Scientist: How does a helical minibinder grip a surface where exposed aromatic rings and strand backbone lie among charged side chains? That is the problem at this site on bacterial NADPH-dependent 7-cyano-7-deazaguanine reductase.

The target is: MKEQEFRALGRPMNAPSKELDTFPTPEHVTLVRFTSDELSAFCPVTHQPDFYKLDLEYVPNERCIESKSLKLYLWSFREEQCFGEALASTIAKDIVAAIDPHSVKVTLTQNIRGGLQLTAVAELHRKSA

The 90-residue starting binder is: GVLTREQYEEIKEKYDAFVENGGSDEFMKEFVKTIARYMRDEDWKKYAKKHVKLNKEFREDFDEEKRKKENKKLLKKIVKGLKKQVDENQ

Structure prediction before any mutation:
């Protein structure tokens, strides 16, 4: 295992980063799920911050996402402008790029805005070899 | 996370630019983006709620001068609080 494989583990917790650290999937781990209430990004229309409840699920292949790096990764979206639908898609694609899971499902639930509540689901499945 | 001196100076730079440019929305957006990058989760959530309340889009009876004054007061309070945090951690 290379010393730099866990780059976020050596970083202060006070700076966001898009880098996702990974580690080998432990034996018998078949599902990983993260939830967070702290995901935020700016609305492209109103330019105001929106908050999302995140439910991230993946079926690991060879590697898992390291949780500290994921926290910094999710933090990195606060300064970005995007619709919740696009945010869900971006997160799912980034997880695929980092660990090539058998599947990933990102569910974002936006706090109520104007009488509507958005739920956006982005789901990607690894193709059979 | 704990705010570093360098991160505070970046925030202060954006605040100073906001003040120097008459409290314009363009510079306010740059300031808000910078503190979104660096504030702790709890502090960011508190600020974001206040910011949304002061800056919600409402065109017809919108008092632009009052909004600008209130934003200047809020941003000044934020910078003052962040400076205190950094000074206490030296």
């Amino acid at each position: 295992m290379k010393e730099q494989e866990f780059r976020a583990l050596g970083r202060p917790m006070n700076a966001p980063s898009k880098e996702l650290d990974t580690f080998p999937t432990p034996e018998h781990v078949t599902l990983v799920r993260f939830t967070s209430d702290e995901l935020s990004a700016f609305c492209p229309v109103t330019h105001q911050p929106d908050f999302y409840k995140l439910d991230l699920e993946y079926v690991p292949n060879e590697r898992c996402i390291e949780s500290k790096s994921l926290k910094l990764y999710l933090w990195s979206f606060r300064e970005e402008q995007c619709f919740g639908e696009a945010l869900a898609s971006t997160i799912a694609k980034d997880i695929v790029a980092a660990i090539d899971p058998h599947s990933v499902k990102v569910t974002l639930t936006q706090n109520i805005r104007g009488g509507l509540q958005l739920t956006a689901v982005a789901e990607l499945h690894r193709k059979s070899a | 996370g704990v705010l570093t001196r360098e991160q505070y100076e970046e925030i202060k730079e954006k605040y100073d630019a906001f003040v120097e440019n008459g409290g314009s929305d363009e510079f306010m957006k740059e300031f808000v983006k910078t503190i979104a990058r660096y504030m702790r989760d709890e502090d960011w959530k508190k600020y974001a709620k206040k910011h949304v309340k002061l800056n919600k889009e409402f065109r017809e009876d919108f008092d632009e001068e009052k909004r600008k004054k209130e934003n200047k007061k809020l941003l000044k309070k934020i910078v003052k609080g962040l400076k205190k945090q950094v000074d206490e951690n030296q």

Colleague: The structures and binding effects are all predictions, not measurements, and may be mistaken. The binder's second helix lies against target Phe42, His47, Arg78 and Glu79, while its third crosses Pro49 and Phe51. Each candidate is compared with the current lead, and its mutation is kept only if it ranks better.

Scientist: What does tyrosine in place of Lys45 do in the third helix?

Colleague: It ranks better and becomes the current lead. Lysine only rests against target Phe51. Tyrosine keeps that contact, lies along Glu38, Leu39 and Ser40, and hydrogen-bonds to their backbone. A ring with a polar tip seems to suit this exposed strand, although some packing shifts elsewhere.

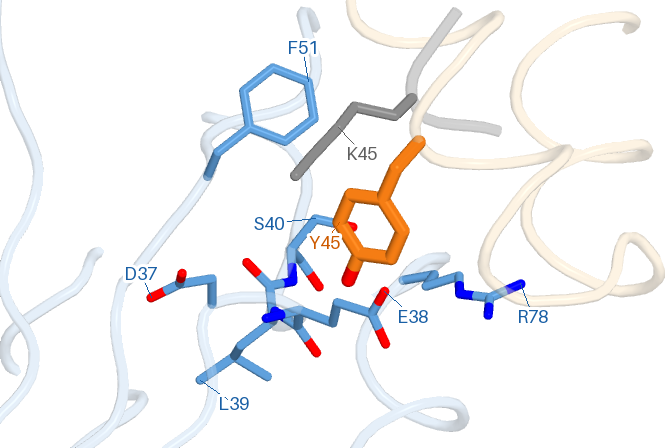
Tyrosine (orange) in place of Lys45 (gray), with target residues including Glu38, Leu39, Ser40 and Phe51 in blue. The close-ups each come from a single predicted structure, whose polar contacts are dashed; only those that persist from model to model count as bonds in the text.

Scientist: And arginine in place of Lys49, a turn along?

Colleague: The ranking is about level, so lysine stays. Either long, positive side chain leans on target Phe51, and binder Trp44 loses its hydrogen bond to target Ser40 without evident cost.

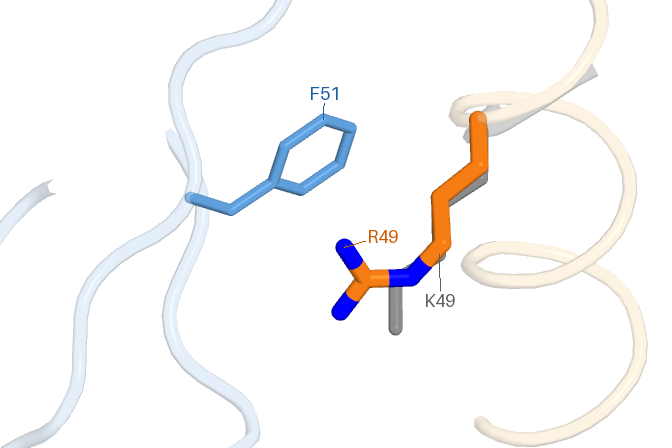
Arginine in place of Lys49, with target Phe51.

Scientist: What about phenylalanine in place of Trp44, in the same helix?

Colleague: Predicted affinity is far lower. Tryptophan hydrogen-bonds to target Ser40 and lies against Pro49 and Arg78. Phenylalanine touches Ser40 and Arg78, but has no ring NH to donate and misses Pro49. Aromatic character alone appears insufficient.

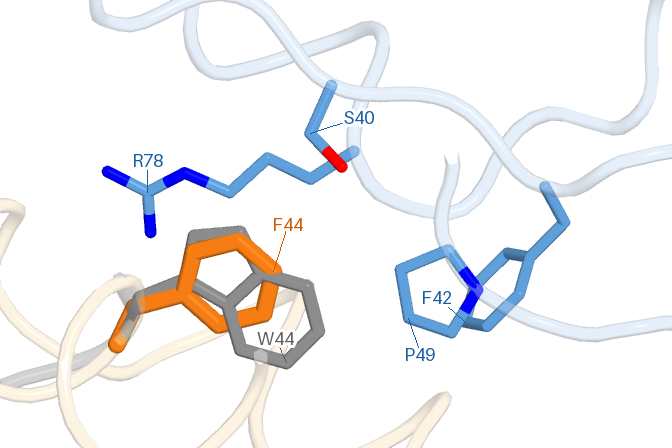
Phenylalanine in place of Trp44, with target Ser40, Phe42, Pro49 and Arg78.

Scientist: How does glutamine in place of His51 fare, farther along?

Colleague: It ranks far worse. Histidine only grazes target Gln48 and Pro49, yet with glutamine the binder has no reliable placement. Such light contacts don't explain so large a loss.

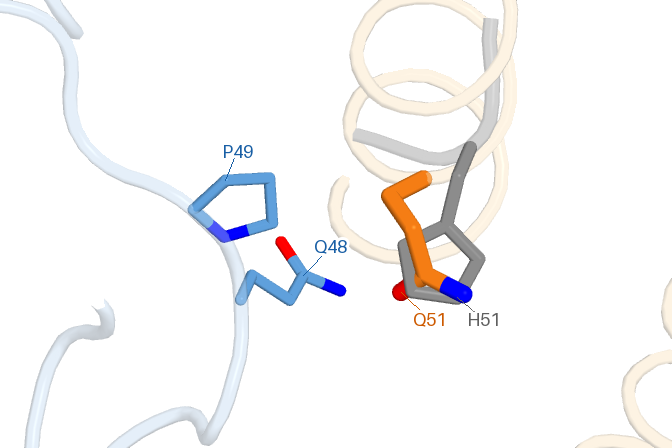
Glutamine in place of His51, with target Gln48 and Pro49.

Scientist: And glutamate in place of Trp44?

Colleague: That scores far below the current lead, and the binding arrangement becomes uncertain. A short, charged side chain probably cannot replace the broad indole surface against target Pro49 and Arg78, even with arginine's positive charge nearby.

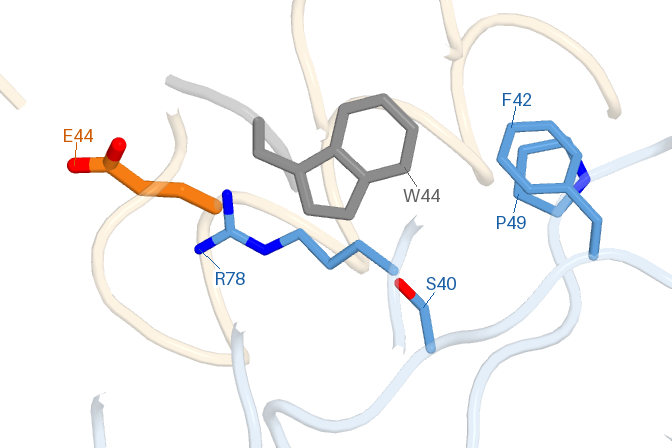
Glutamate in place of Trp44, overlaid on the earlier pose, with target Ser40, Pro49 and Arg78.

Scientist: What happens with glycine in place of Val52, also in the third helix?

Colleague: It is predicted to weaken binding greatly. Valine covers target Pro49 and Phe51, whereas this candidate finds no dependable position. Glycine removes the nonpolar side chain and tends to loosen helices, and either effect could contribute.

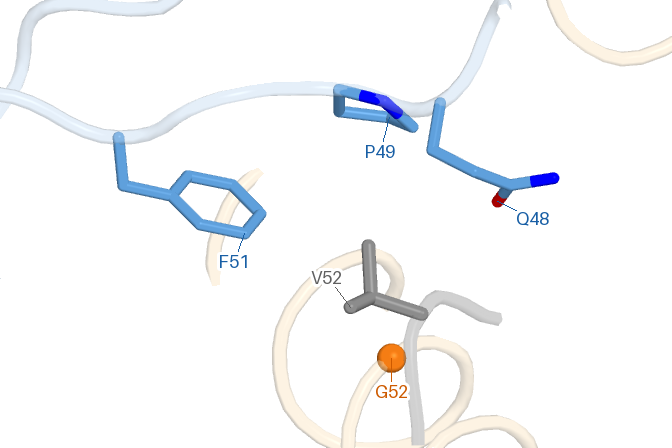
Glycine in place of Val52, overlaid on the earlier pose, with target Pro49 and Phe51.

Scientist: In the loop between these helices, what about tryptophan in place of Met39?

Colleague: It ranks worse. Both residues make a backbone hydrogen bond with target Arg78, so the ring adds no contact. Binder Trp44 loses its bond to target Ser40, but that also happens with arginine at binder position 49 without a penalty, so the cause is unclear.

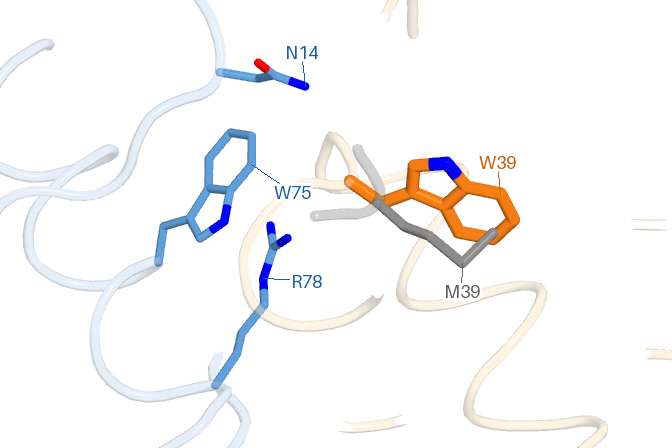
Tryptophan in place of Met39, with target Asn14, Trp75 and Arg78.

Scientist: And tyrosine in place of Asn55, in the third helix?

Colleague: Predicted affinity is much lower. Asparagine merely brushes target Gln48, and the tyrosine candidate yields no trustworthy complex from which to read a cause.

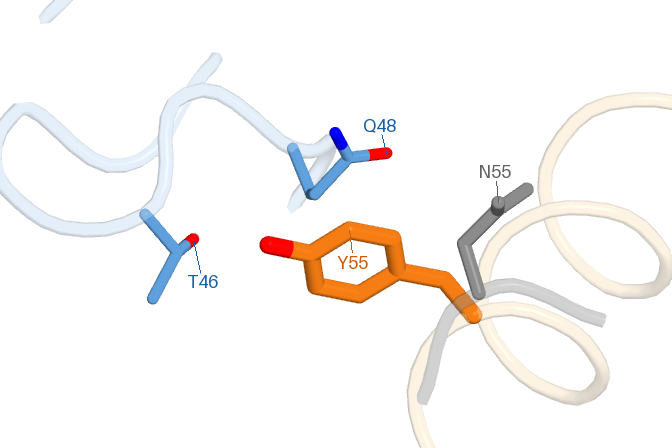
Tyrosine in place of Asn55, with target Thr46 and Gln48.

Scientist: Over in the second helix, how does serine in place of Lys29 do?

Colleague: It scores below the current lead. Lysine lies against target His47, while serine makes no lasting contact, probably because it is too short to reach.

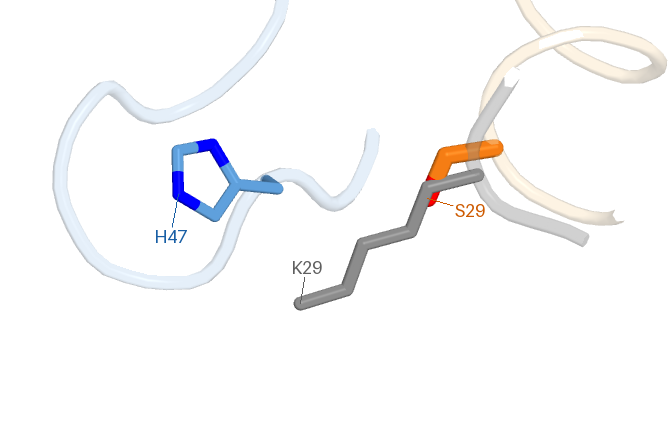
Serine in place of Lys29, with target His47.

Scientist: What about glutamine in place of Tyr45?

Colleague: This mutation is predicted to weaken binding. Glutamine still meets target Phe51 but gives up the packing and backbone hydrogen bonds along Glu38, Leu39 and Ser40. Binder Val52 also loses touch with target Phe51. A polar tip apparently needs the reach and rigidity of the ring behind it.

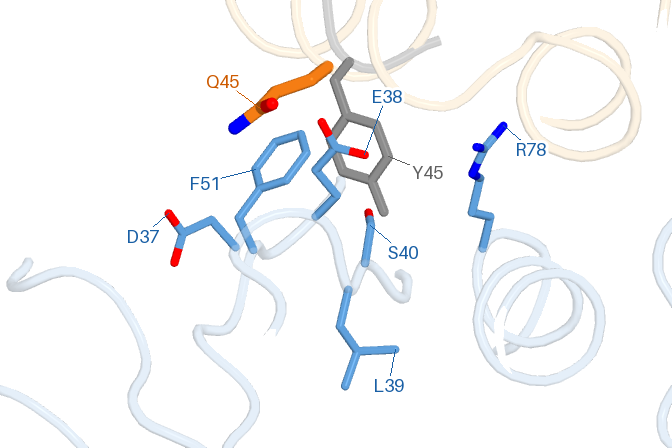
Glutamine in place of Tyr45, with target Glu38, Leu39, Ser40 and Phe51.

Scientist: And phenylalanine in place of Lys29?

Colleague: Predicted affinity is higher, and Phe29 joins Tyr45 in the current lead. The ring keeps lysine's contact with target His47 and adds Phe42 and Gln81, while binder Trp44 regains contact with target Phe42. Fuller coverage of this aromatic patch is the likely benefit.

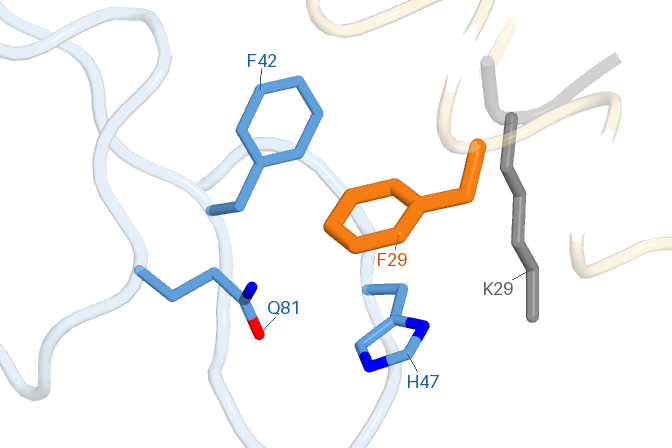
Phenylalanine in place of Lys29, with target Phe42, His47 and Gln81.

Scientist: Early in the third helix, what does serine in place of Asp41 do?

Colleague: It ranks better and is carried forward. Aspartate forms a salt bridge with target Arg78 but sits close to the negative Glu38. Neutral serine gives up the bridge and hydrogen-bonds to Glu38. Turning a repulsion into a favorable contact seems to outweigh the lost ion pair.

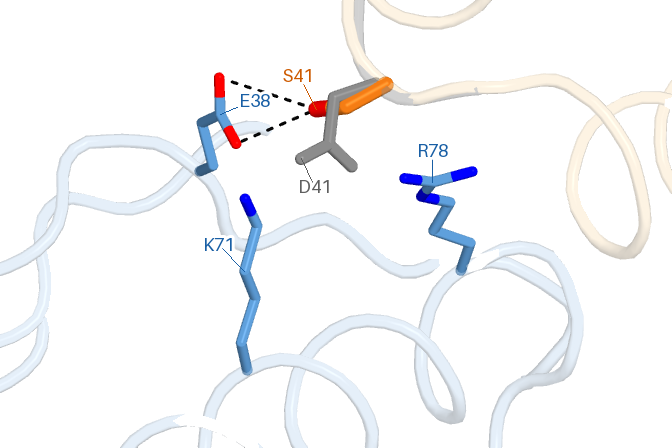
Serine in place of Asp41, with target Glu38, Lys71 and Arg78.

Scientist: How about arginine in place of Asn55?

Colleague: That candidate ranks far worse. Arginine sits more firmly against target Gln48, but hydrogen bonds disappear from binder Ser41, Tyr45 and His51 to target Glu38, the Ser40 backbone and Gln48, respectively. Binder Ser41 bonds to target Arg78 instead. The local gain may come at the price of unsettling the wider interface.

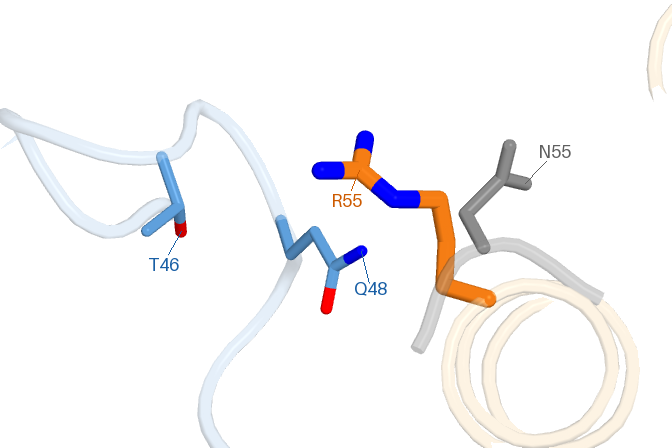
Arginine in place of Asn55, with target Thr46 and Gln48.

Scientist: And next door, glutamate in place of Lys56?

Colleague: Predicted affinity is essentially unchanged, so lysine remains. It has no persistent partner, whereas glutamate hydrogen-bonds to target Thr46, touches Gln48 and forms a salt bridge with Arg113. These contacts may only repay the cost of taking polar groups out of water.

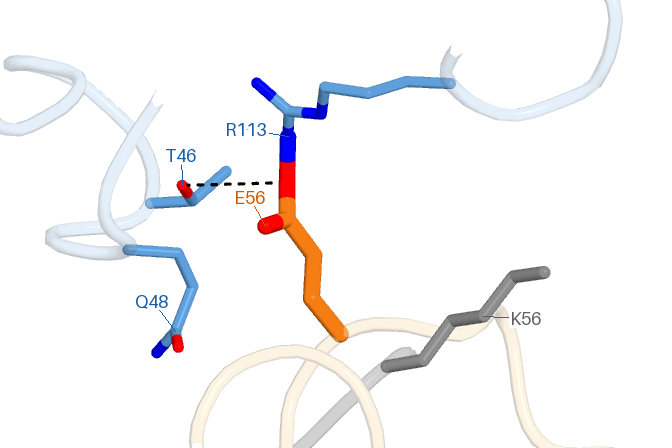
Glutamate in place of Lys56, with target Thr46, Gln48 and Arg113.

Scientist: What comes of leucine in place of Val32, in the second helix?

Colleague: It scores above the current lead and takes over. Both side chains rest on target Phe42. Elsewhere, binder Ser41 gains a hydrogen bond to target Arg78, and binder Tyr45 settles against target Leu39. Leucine's longer reach or stronger helix preference may improve the fit.

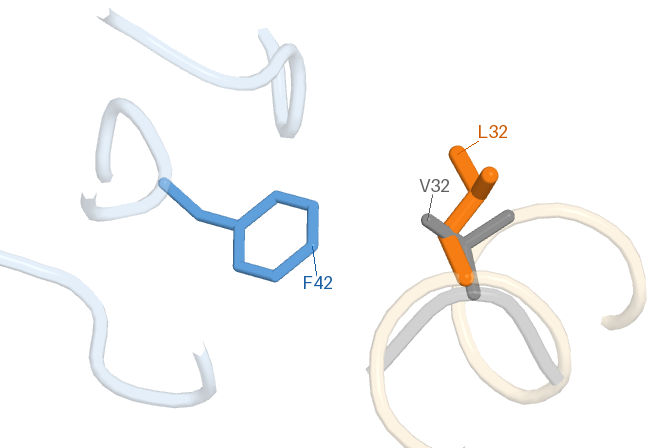
Leucine in place of Val32, with target Phe42.

Scientist: And alanine in place of Arg37, later in that helix?

Colleague: It is predicted to weaken binding sharply. The backbone hydrogen bond with target Trp75 survives, but arginine's packing and salt bridge with Glu79 vanish. Binder Ala36 also loses its backbone bond with target Arg78, and binder Tyr45 its packing against target Leu39. The side chain may help seat this end of the helix.

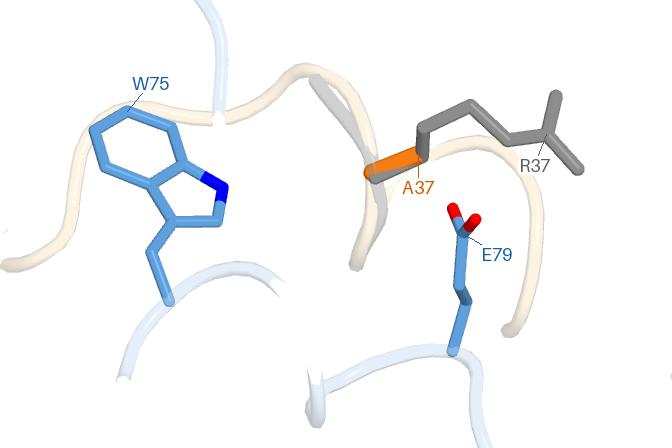
Alanine in place of Arg37, with target Trp75 and Glu79.

Scientist: What about histidine in place of Arg37?

Colleague: The two rank about equally, and arginine is retained. Histidine preserves the backbone bond with target Trp75, touches Pro16 and Glu79, and replaces the salt bridge with a hydrogen bond to Glu79. Taken with alanine, this suggests that engaging Glu79 matters more than a full positive charge.

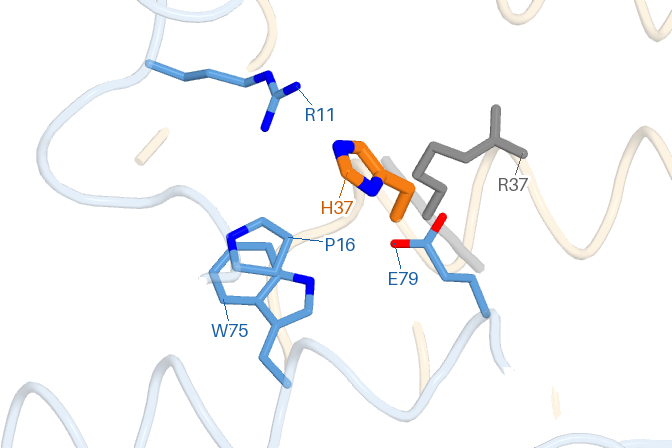
Histidine in place of Arg37, with target Pro16, Trp75 and Glu79.

Scientist: How does tryptophan in place of Asn55 fare?

Colleague: It scores about level with the current lead and is not kept. Asparagine by now rests against target Gln48, and tryptophan adds Thr46. Bulk alone therefore seems not to explain the tyrosine and arginine results, though those mutations sit in earlier leads.

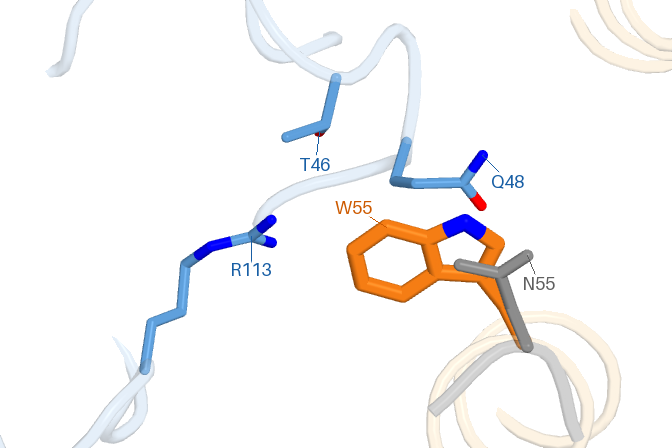
Tryptophan in place of Asn55, with target Thr46, Gln48 and Arg113.

Scientist: And valine in place of Ala48, in the third helix?

Colleague: It ranks far worse. Alanine nestles against target Pro49 and Phe51, which the larger valine only skims. Binder Trp44 shifts from target Phe42 toward Ser40 and Phe51, and binder His51 loses a hydrogen bond that the current lead makes to target Gln48. A branched side chain probably disturbs the helix's close approach.

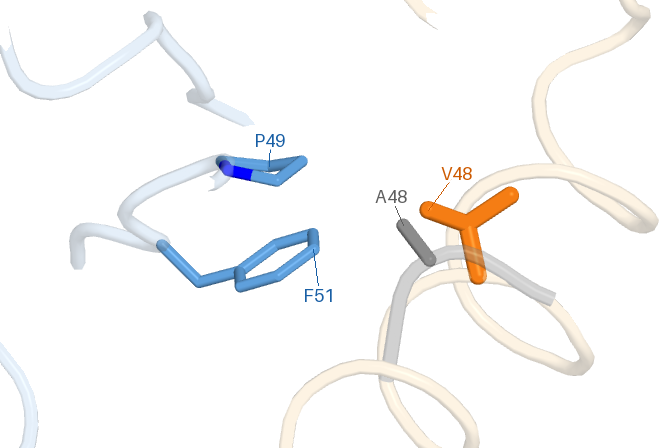
Valine in place of Ala48, with target Pro49 and Phe51.

Scientist: Which design comes out best overall?

Colleague: The one combining Phe29, Leu32, Ser41 and Tyr45. It ranks far better than the start, and its interface is predicted with confidence.

Its sequence is: GVLTREQYEEIKEKYDAFVENGGSDEFMFEFLKTIARYMRSEDWYKYAKKHVKLNKEFREDFDEEKRKKENKKLLKKIVKGLKKQVDENQ

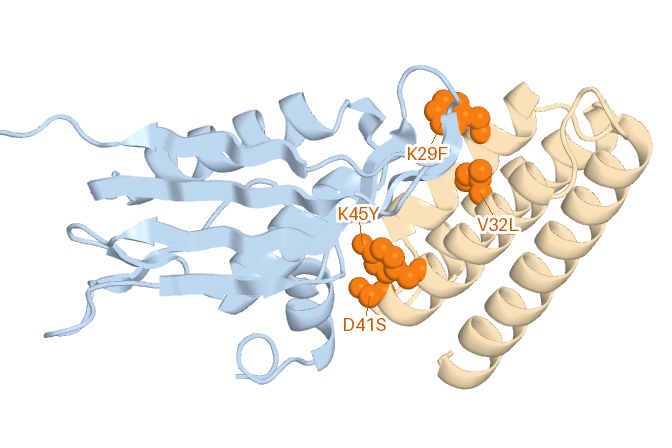
The final complex, with the target pale blue, the binder pale orange and side chains that differ from the start as orange spheres.

Scientist: So what does this target want from a binder?

Colleague: The predictions favor close nonpolar coverage of its rings. Binder Phe29 and Leu32 cover target Phe42, while a small Ala48 and a nonpolar Val52 fit against target Pro49 and Phe51. Along the target strand around Ser40, they favor aromatics that also hydrogen-bond, as binder Trp44 and Tyr45 do. Near the charges, they favor neutral serine at binder position 41, between target Glu38 and Arg78, and arginine or histidine at binder position 37, facing target Glu79.

On the binder, they argue for keeping His51 and Met39, and against shrinking positions 29, 37, 44, 45 or 52. They also disfavor valine at 48, aspartate at 41, and tyrosine or arginine at 55. Extra contacts from positions 55 and 56 bring no predicted gain.